The starting design was a 94-residue minibinder modelled against a DUF3846 domain-containing protein from an unclassified Caudoviricetes phage.

Target sequence: MTNRLAVLLRTDGTLDQIDLGKTDRQALDALYSAIGCSAVDMIAIAPNLHLWVDDEALLDQDFTVDDEGRVTASAAVPNRYAGAIVTAVTQSILGQELYGNVVFTAGADEEGNTMGLRSDFVGTLEGWVAKIQPLLDDEEG

Starting binder sequence: QFYPNLKVSLDKLEKLVEQLLKASRPYLALFLSPNGDAAILIRLKRKKEDDDKGEFEVRYVDDDDEDDEETIEDLTYEEAKKLLQELVDWLNSP

In silico complex, binder last:
Amino acid sequence: MTNRLAVLLRTDGTLDQIDLGKTDRQALDALYSAIGCSAVDMIAIAPNLHLWVDDEALLDQDFTVDDEGRVTASAAVPNRYAGAIVTAVTQSILGQELYGNVVFTAGADEEGNTMGLRSDFVGTLEGWVAKIQPLLDDEEG
Amino acid sequence: QFYPNLKVSLDKLEKLVEQLLKASRPYLALFLSPNGDAAILIRLKRKKEDDDKGEFEVRYVDDDDEDDEETIEDLTYEEAKKLLQELVDWLNSP
């Protein structure tokens, strides 16, 4: 049984359902585990849709390039799926690119408690990712 | 239907294309029809030094109509804006 539903979106476009549990500690531990970090930041992209990221994911970082000018290493991998989804939700772009795996939750209730997503949002996210993926696959190929 | 269910404004779409060009890095934007069945995707590709083609790629897709789907590559900024003017009414239609 899922107490509060969240959805992990990885940098490669894969999605996983996550249970935030009942308590704030359980939710925080679930976010840390899913994203792979020890500190998170939240971006409210709509009143009932929040995006959680690694706290360092918003840092402006230089990429390492090789002798041919290709990017060879980065401390963080851009999440182009999440970036495109933010444009769909907000009809704008963020000032900085999103990096790493991200987690969607609903908004907070009147007491500030993070709420779980409705279960039909999982299918919505799958549909959005499916529209994005062919263009990003071309970029790699 | 619940996150968010807004028509796409041409002004916001053109502003976003301008912001993408100004940022000068690869980017992909997604715009959805109000019911989520159709989409426009806009990609800014990094132009290579010896390539005189445009930097923009625009794709439109409708989940319910396989014939109403196309990717148009190598658009300049002005060509992309013109195409998007035509596509936004399509995207917002029922």

The binder laid its sheet across two target helices. Its L28, L30, L32 and L41 covered a largely nonpolar patch formed by target A84, A88, W128, I132 and L135, and its first strand made backbone hydrogen bonds to target T87 and A88. Binder L16, in the first helix, lay against target I93, while R25 and D63 formed salt bridges with target E97 and K131. All structures and binding outcomes here were computed, with no affinity measurements behind them. Below, replaced residues are the binder's, and their partners are the target's.

The first mutant was L16V/D37V. L16 had contacted T87, S92 and I93, while D37 only grazed K131. In short, binding was predicted to improve, and this became the current lead. V16 kept S92 and I93, and V37 remained peripheral. The binder's N-terminus rearranged, with Q1 reaching target R118 and F2 reaching L49 and V89 as Y3 withdrew. Neither replacement could be credited alone.

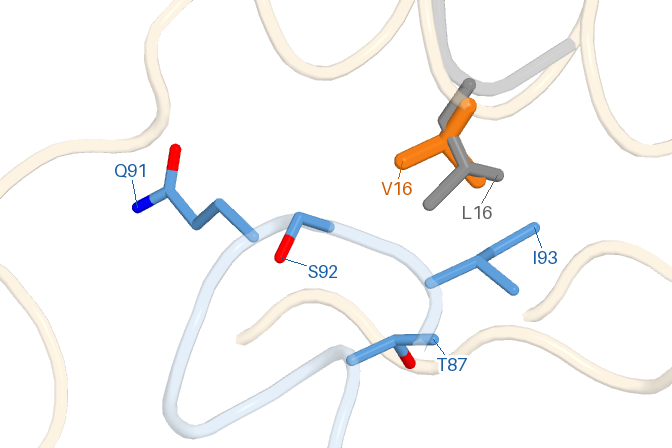
L16V beside target T87, Q91, S92 and I93, with the old side chain gray, the new one orange and target residues blue. The close-ups each come from a single predicted structure, whose polar contacts are dashed; the text counts only contacts that most of the models share.

Y3R/V16F/L20W replaced a tyrosine skimming T124, the valine against S92 and I93, and a leucine against I93. With these in the binder, predicted affinity fell sharply. No reliable pose emerged, but two large aromatics may have crowded the surface around I93.

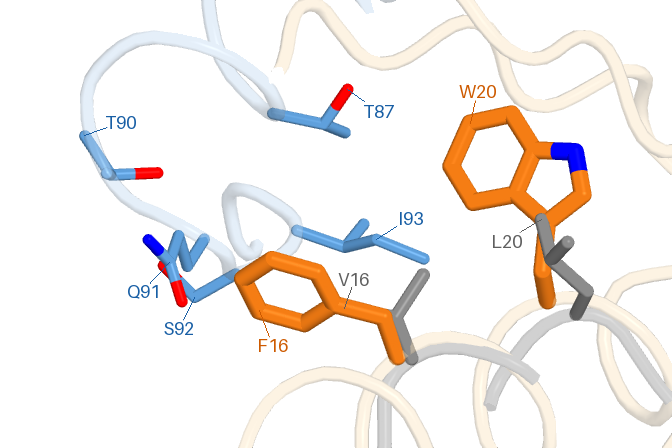
V16F and L20W, laid onto the earlier pose, with target T87, Q91, S92 and I93.

In L32I/R43H, the original leucine had touched A88, W128 and K131, and the arginine had bonded to the L135 backbone and paired with D138 and E139. Modelled recognition of the target was much poorer. The binder shifted, with I32 retaining A88 and W128 and H43 only brushing E139. Histidine, shorter and mostly neutral, probably could not sustain the arginine's network.

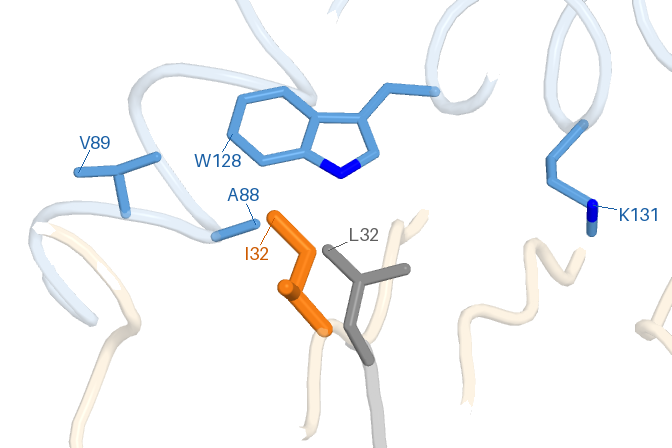
L32I with target A88, V89, W128 and K131.

P4L/R25Y/P26K altered a proline against V89 and W128, the arginine paired with E97, and a proline at the edge of R80. The combination appeared to hurt predicted binding severely. Its placement was uncertain, although losing two loop-stiffening prolines and a salt bridge was a plausible cause.

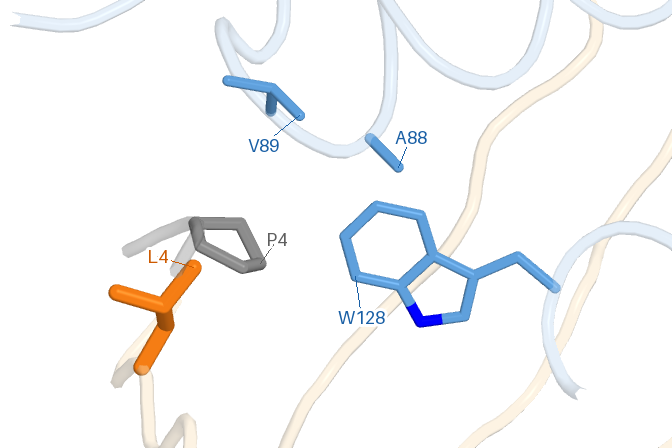
P4L, laid onto the earlier pose, with target A88, V89 and W128.

L30Y/L41M changed two central leucines. L30 had contacted A84, A88, W128 and I132 and made the backbone bonds to T87 and A88, while L41 touched K131 and I132. This mutant was predicted to be a far weaker binder than the current lead. The pose moved, the backbone bonds disappeared, and both new residues left I132 for L135. Tyrosine was probably too large to let the strand sit close.

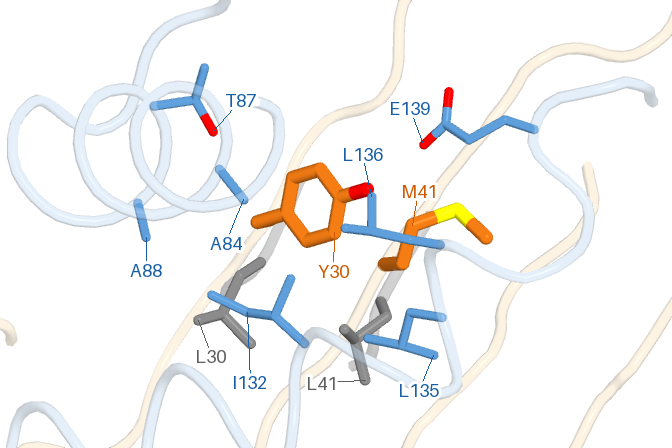
L30Y and L41M with target A84, T87, A88, I132 and L135.

V16T/L32S/E73F put hydroxyls at the nonpolar contacts with I93 and W128 and removed a glutamate near the like-charged D138. The prediction was much worse binding. In a shifted pose, T16 lost S92, S32 hydrogen-bonded to W128 but lost A88 and K131, and F73 found no stable partner. The new bond apparently did not repay the lost nonpolar burial.

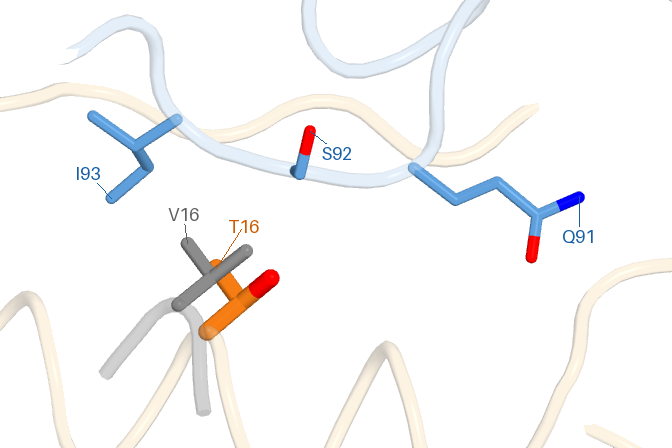
V16T with target Q91, S92 and I93.

Q19L/V61W/D63Q replaced a glutamine at the fringe of I93, a valine against K131, and the aspartate paired with that lysine. Computed affinity dropped steeply. L19 met I93 and W61 stayed on K131, but Q63 disengaged, suggesting that added hydrophobic bulk was no substitute for the salt bridge.

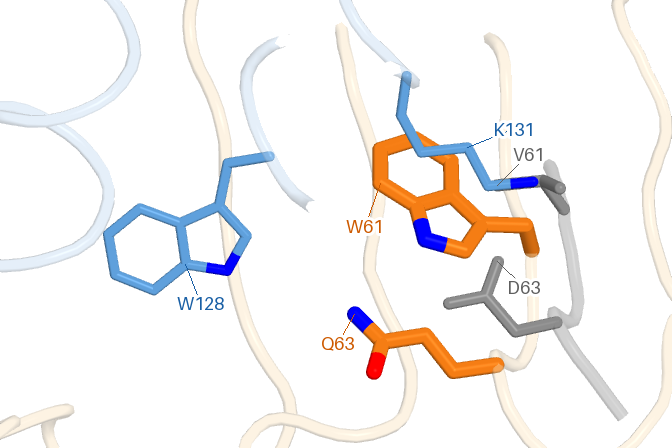
V61W and D63Q with target W128 and K131.

R25H/L32Q/A39D changed the partner of E97, the leucine on W128 and an alanine against K131. Predicted recognition was far poorer. No dependable pose was obtained; placing polar groups on the hydrophobic sheet face while removing a charge pair may have been responsible.

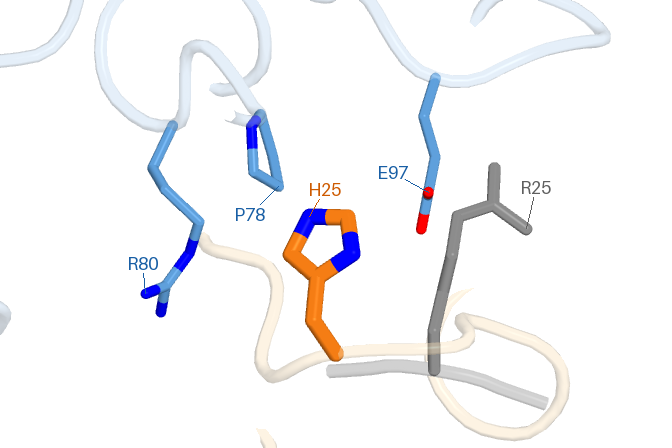
R25H with target P78, R80 and E97.

Q1N/Y3P/V37N involved the periphery, where Q1 touched R118 and Y3 and V37 lightly met T124 and K131. The set appeared to help predicted binding and became the current lead. Neither asparagine held a contact, P3 grazed N48, and binder P26 settled against target R80. These small changes did not clearly explain the gain.

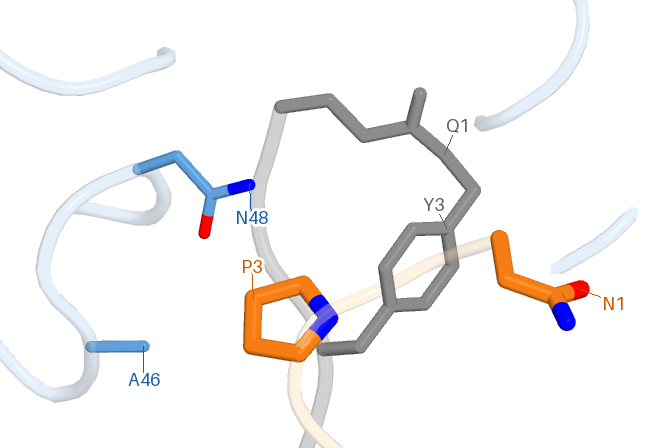
Q1N and Y3P, with the old binder laid onto the new pose, near target A46 and N48.

S9V/L28W/L30A replaced a serine whose backbone bonded to Q91, the leucine spanning A84, I132, L135 and L136, and the central L30. The mutant was modelled as much the weaker binder. V9 kept its bond, but the pose shifted, W28 moved toward L136 and E139, and A30 lost I132 and the bond to T87. Enlarging one leucine evidently did not compensate for shrinking the other.

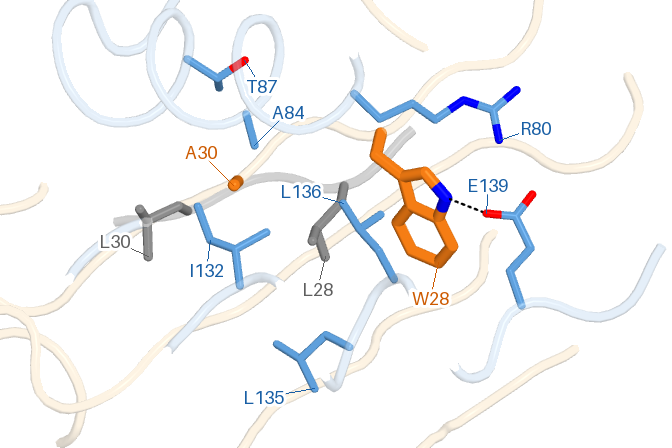
L28W and L30A with target A84, T87, I132, L135, L136 and E139.

L28W/A29L/L30A combined the same pair with a replacement of A29, which rested on T87. Worse binding was predicted. In another displaced pose, W28 touched only L136, L29 reached I93, and A30 lost its bond to A88. Both new residues at 28 and 30 again missed I132, pointing to the shared pair as the likely cause.

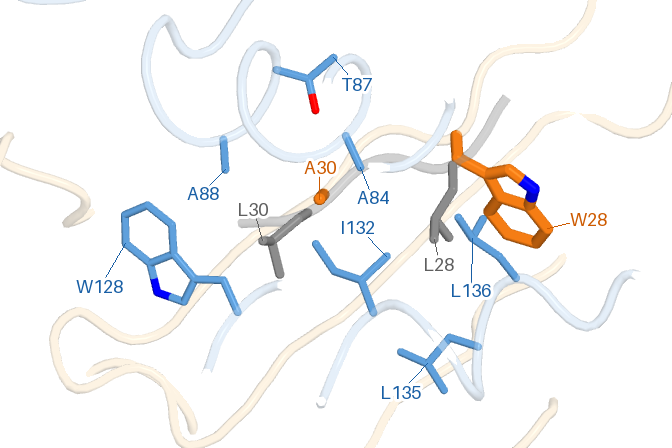
L28W and L30A with target A84, T87, A88, I132 and L136.

L20Y/R43N changed a leucine now only bordering I93 and the arginine engaging L135, D138 and E139. Predicted affinity fell. Y20 contacted I93, and N43 touched L135 and hydrogen-bonded to R80 and E139, but neutral bonds probably could not replace the lost salt bridges.

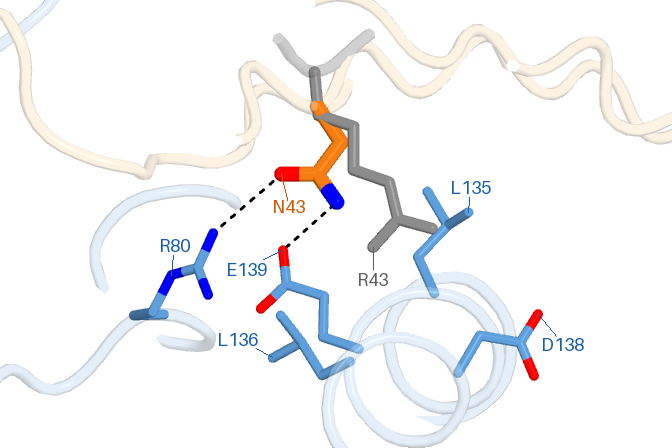
R43N with target R80, L135, D138 and E139.

L28Y/R43H altered both neighbours of L135 at this end of the sheet. Recognition was poorer in the model. The binder shifted, Y28 turned toward R80 and A84, and H43 had no lasting contact, so the design seemed to lose its grip on the target's C-terminal helix.

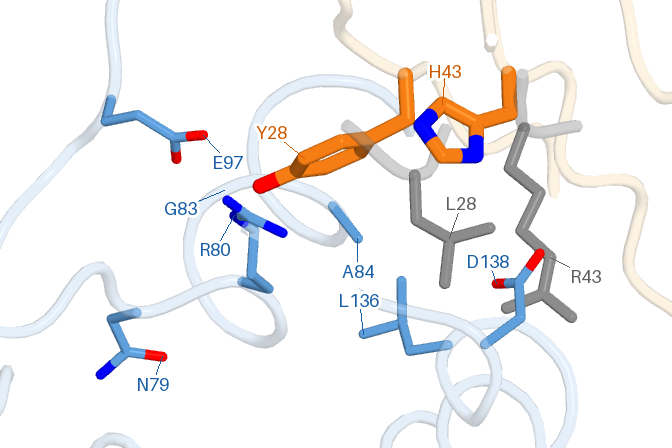
L28Y and R43H with target R80, A84, L136 and D138.

V16M/L28N/R43Y changed those two positions along with the valine on S92 and I93. Predicted binding suffered greatly. The pose moved and M16 added T87 and Q91, but N28 and Y43 reached only E139. Their departure from L135 and the surrounding nonpolar patch likely outweighed the methionine's contacts.

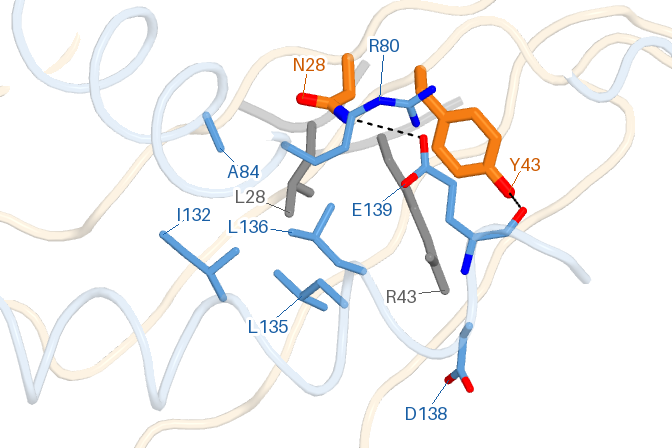
L28N and R43Y with target I132, L135, L136, D138 and E139.

P3T/V8Q/L32M replaced residues in slight contact with N48 and Q91, and the leucine on A88 and W128. The mutant was computed to bind more weakly than the current lead. T3 disengaged, M32 traded A88 for K131, and Q8 hydrogen-bonded to Q91. Binder S9 and F31 both lost Q91, so the new bond may have come at the expense of existing interactions.

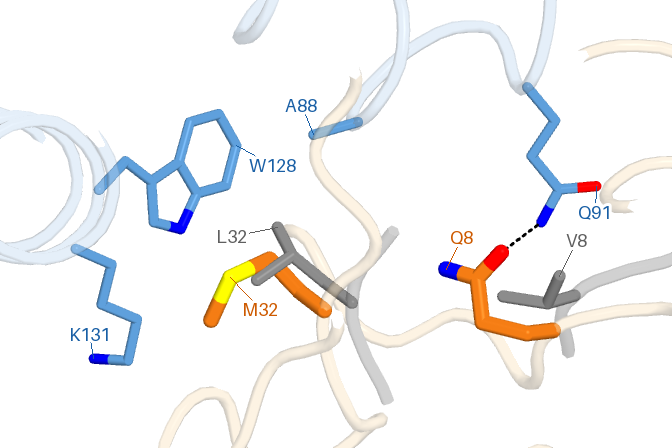
L32M and V8Q with target A88, Q91, W128 and K131.

L6I/A23Q/L32I changed a leucine grazing Q91, an alanine with no stable partner and, again, L32. Better binding was predicted, making this the current lead. I6 stayed marginal, Q23 brushed I93 and E97, and I32 kept W128. Binder Y27 gained contact with T87 and a hydrogen bond to the G83 backbone, which may explain the improvement. The tolerance of I32 suggested that R43H had driven the earlier L32I/R43H loss, although the backgrounds differed.

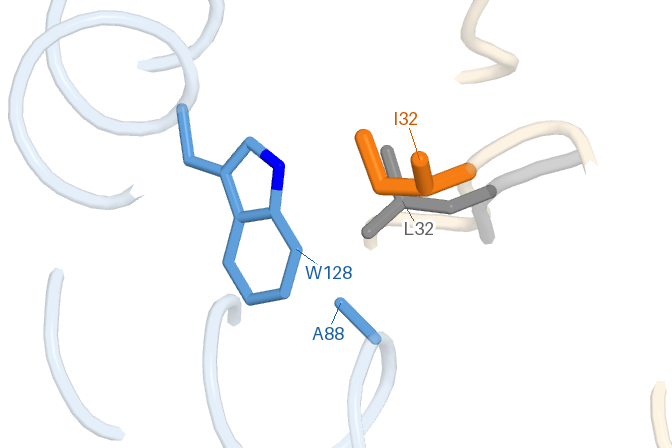
L32I with target A88 and W128.

P26R/L28V/L41E replaced a proline whose backbone bonded to R80 and two leucines that each touched I132 and L135. Predicted affinity fell markedly. R26 kept the bond and paired with E140, but V28 and E41 both lost I132, and binder R43 lost its salt bridge to E139. A shorter side chain and a carboxylate probably covered the hydrophobic patch poorly.

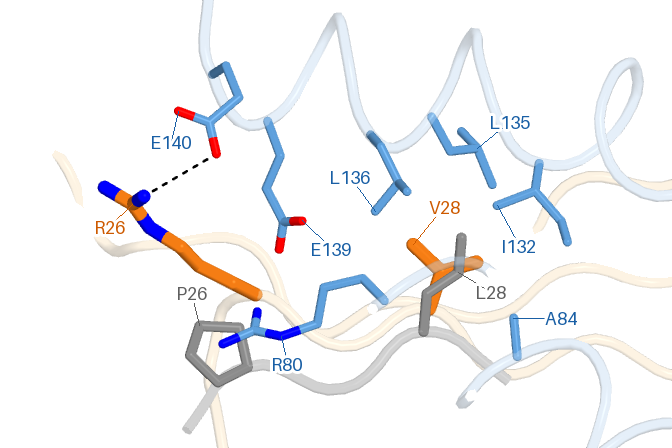
L28V and P26R with target R80, I132, L135, L136 and E140.

The best design overall was the L6I/A23Q/L32I mutant, carrying Q1N/Y3P/L6I/L16V/A23Q/L32I/D37N relative to the start. It was predicted to bind far better than the starting design, with a confidently modelled interface.

Final binder sequence: NFPPNIKVSLDKLEKVVEQLLKQSRPYLALFISPNGNAAILIRLKRKKEDDDKGEFEVRYVDDDDEDDEETIEDLTYEEAKKLLQELVDWLNSP

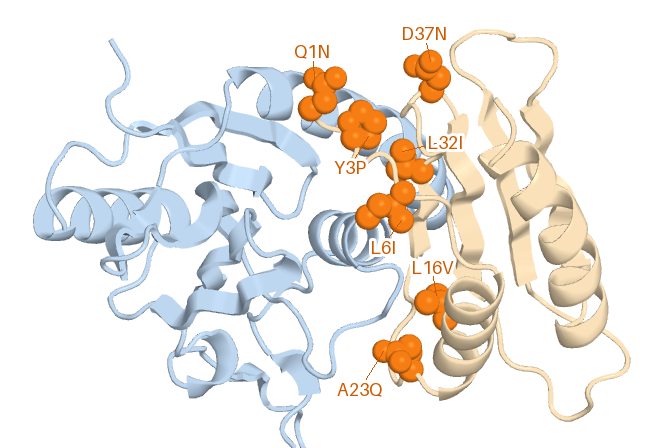
The final complex, with the target pale blue, the binder pale orange and side chains differing from the start as orange spheres.

For this target, the predictions favored an aliphatic core: leucines at binder positions 28, 30 and 41 around target I132, with leucine or isoleucine at 32 against W128. They favored a close backbone approach, with binder L30 bonded to target T87 and A88 and binder K7 and S9 to Q91. At the rim, the best design used binder V16 against target I93, Y27 against G83 and T87, R43 beside D138 and E139, and D63 beside K131. Because replacements always came in groups, these preferences remain inferences. Gains accompanied peripheral or conservative changes, whereas mutants that put aromatic, polar or much smaller residues into the core, or removed the charge at 43 or 63, were all predicted to bind less well.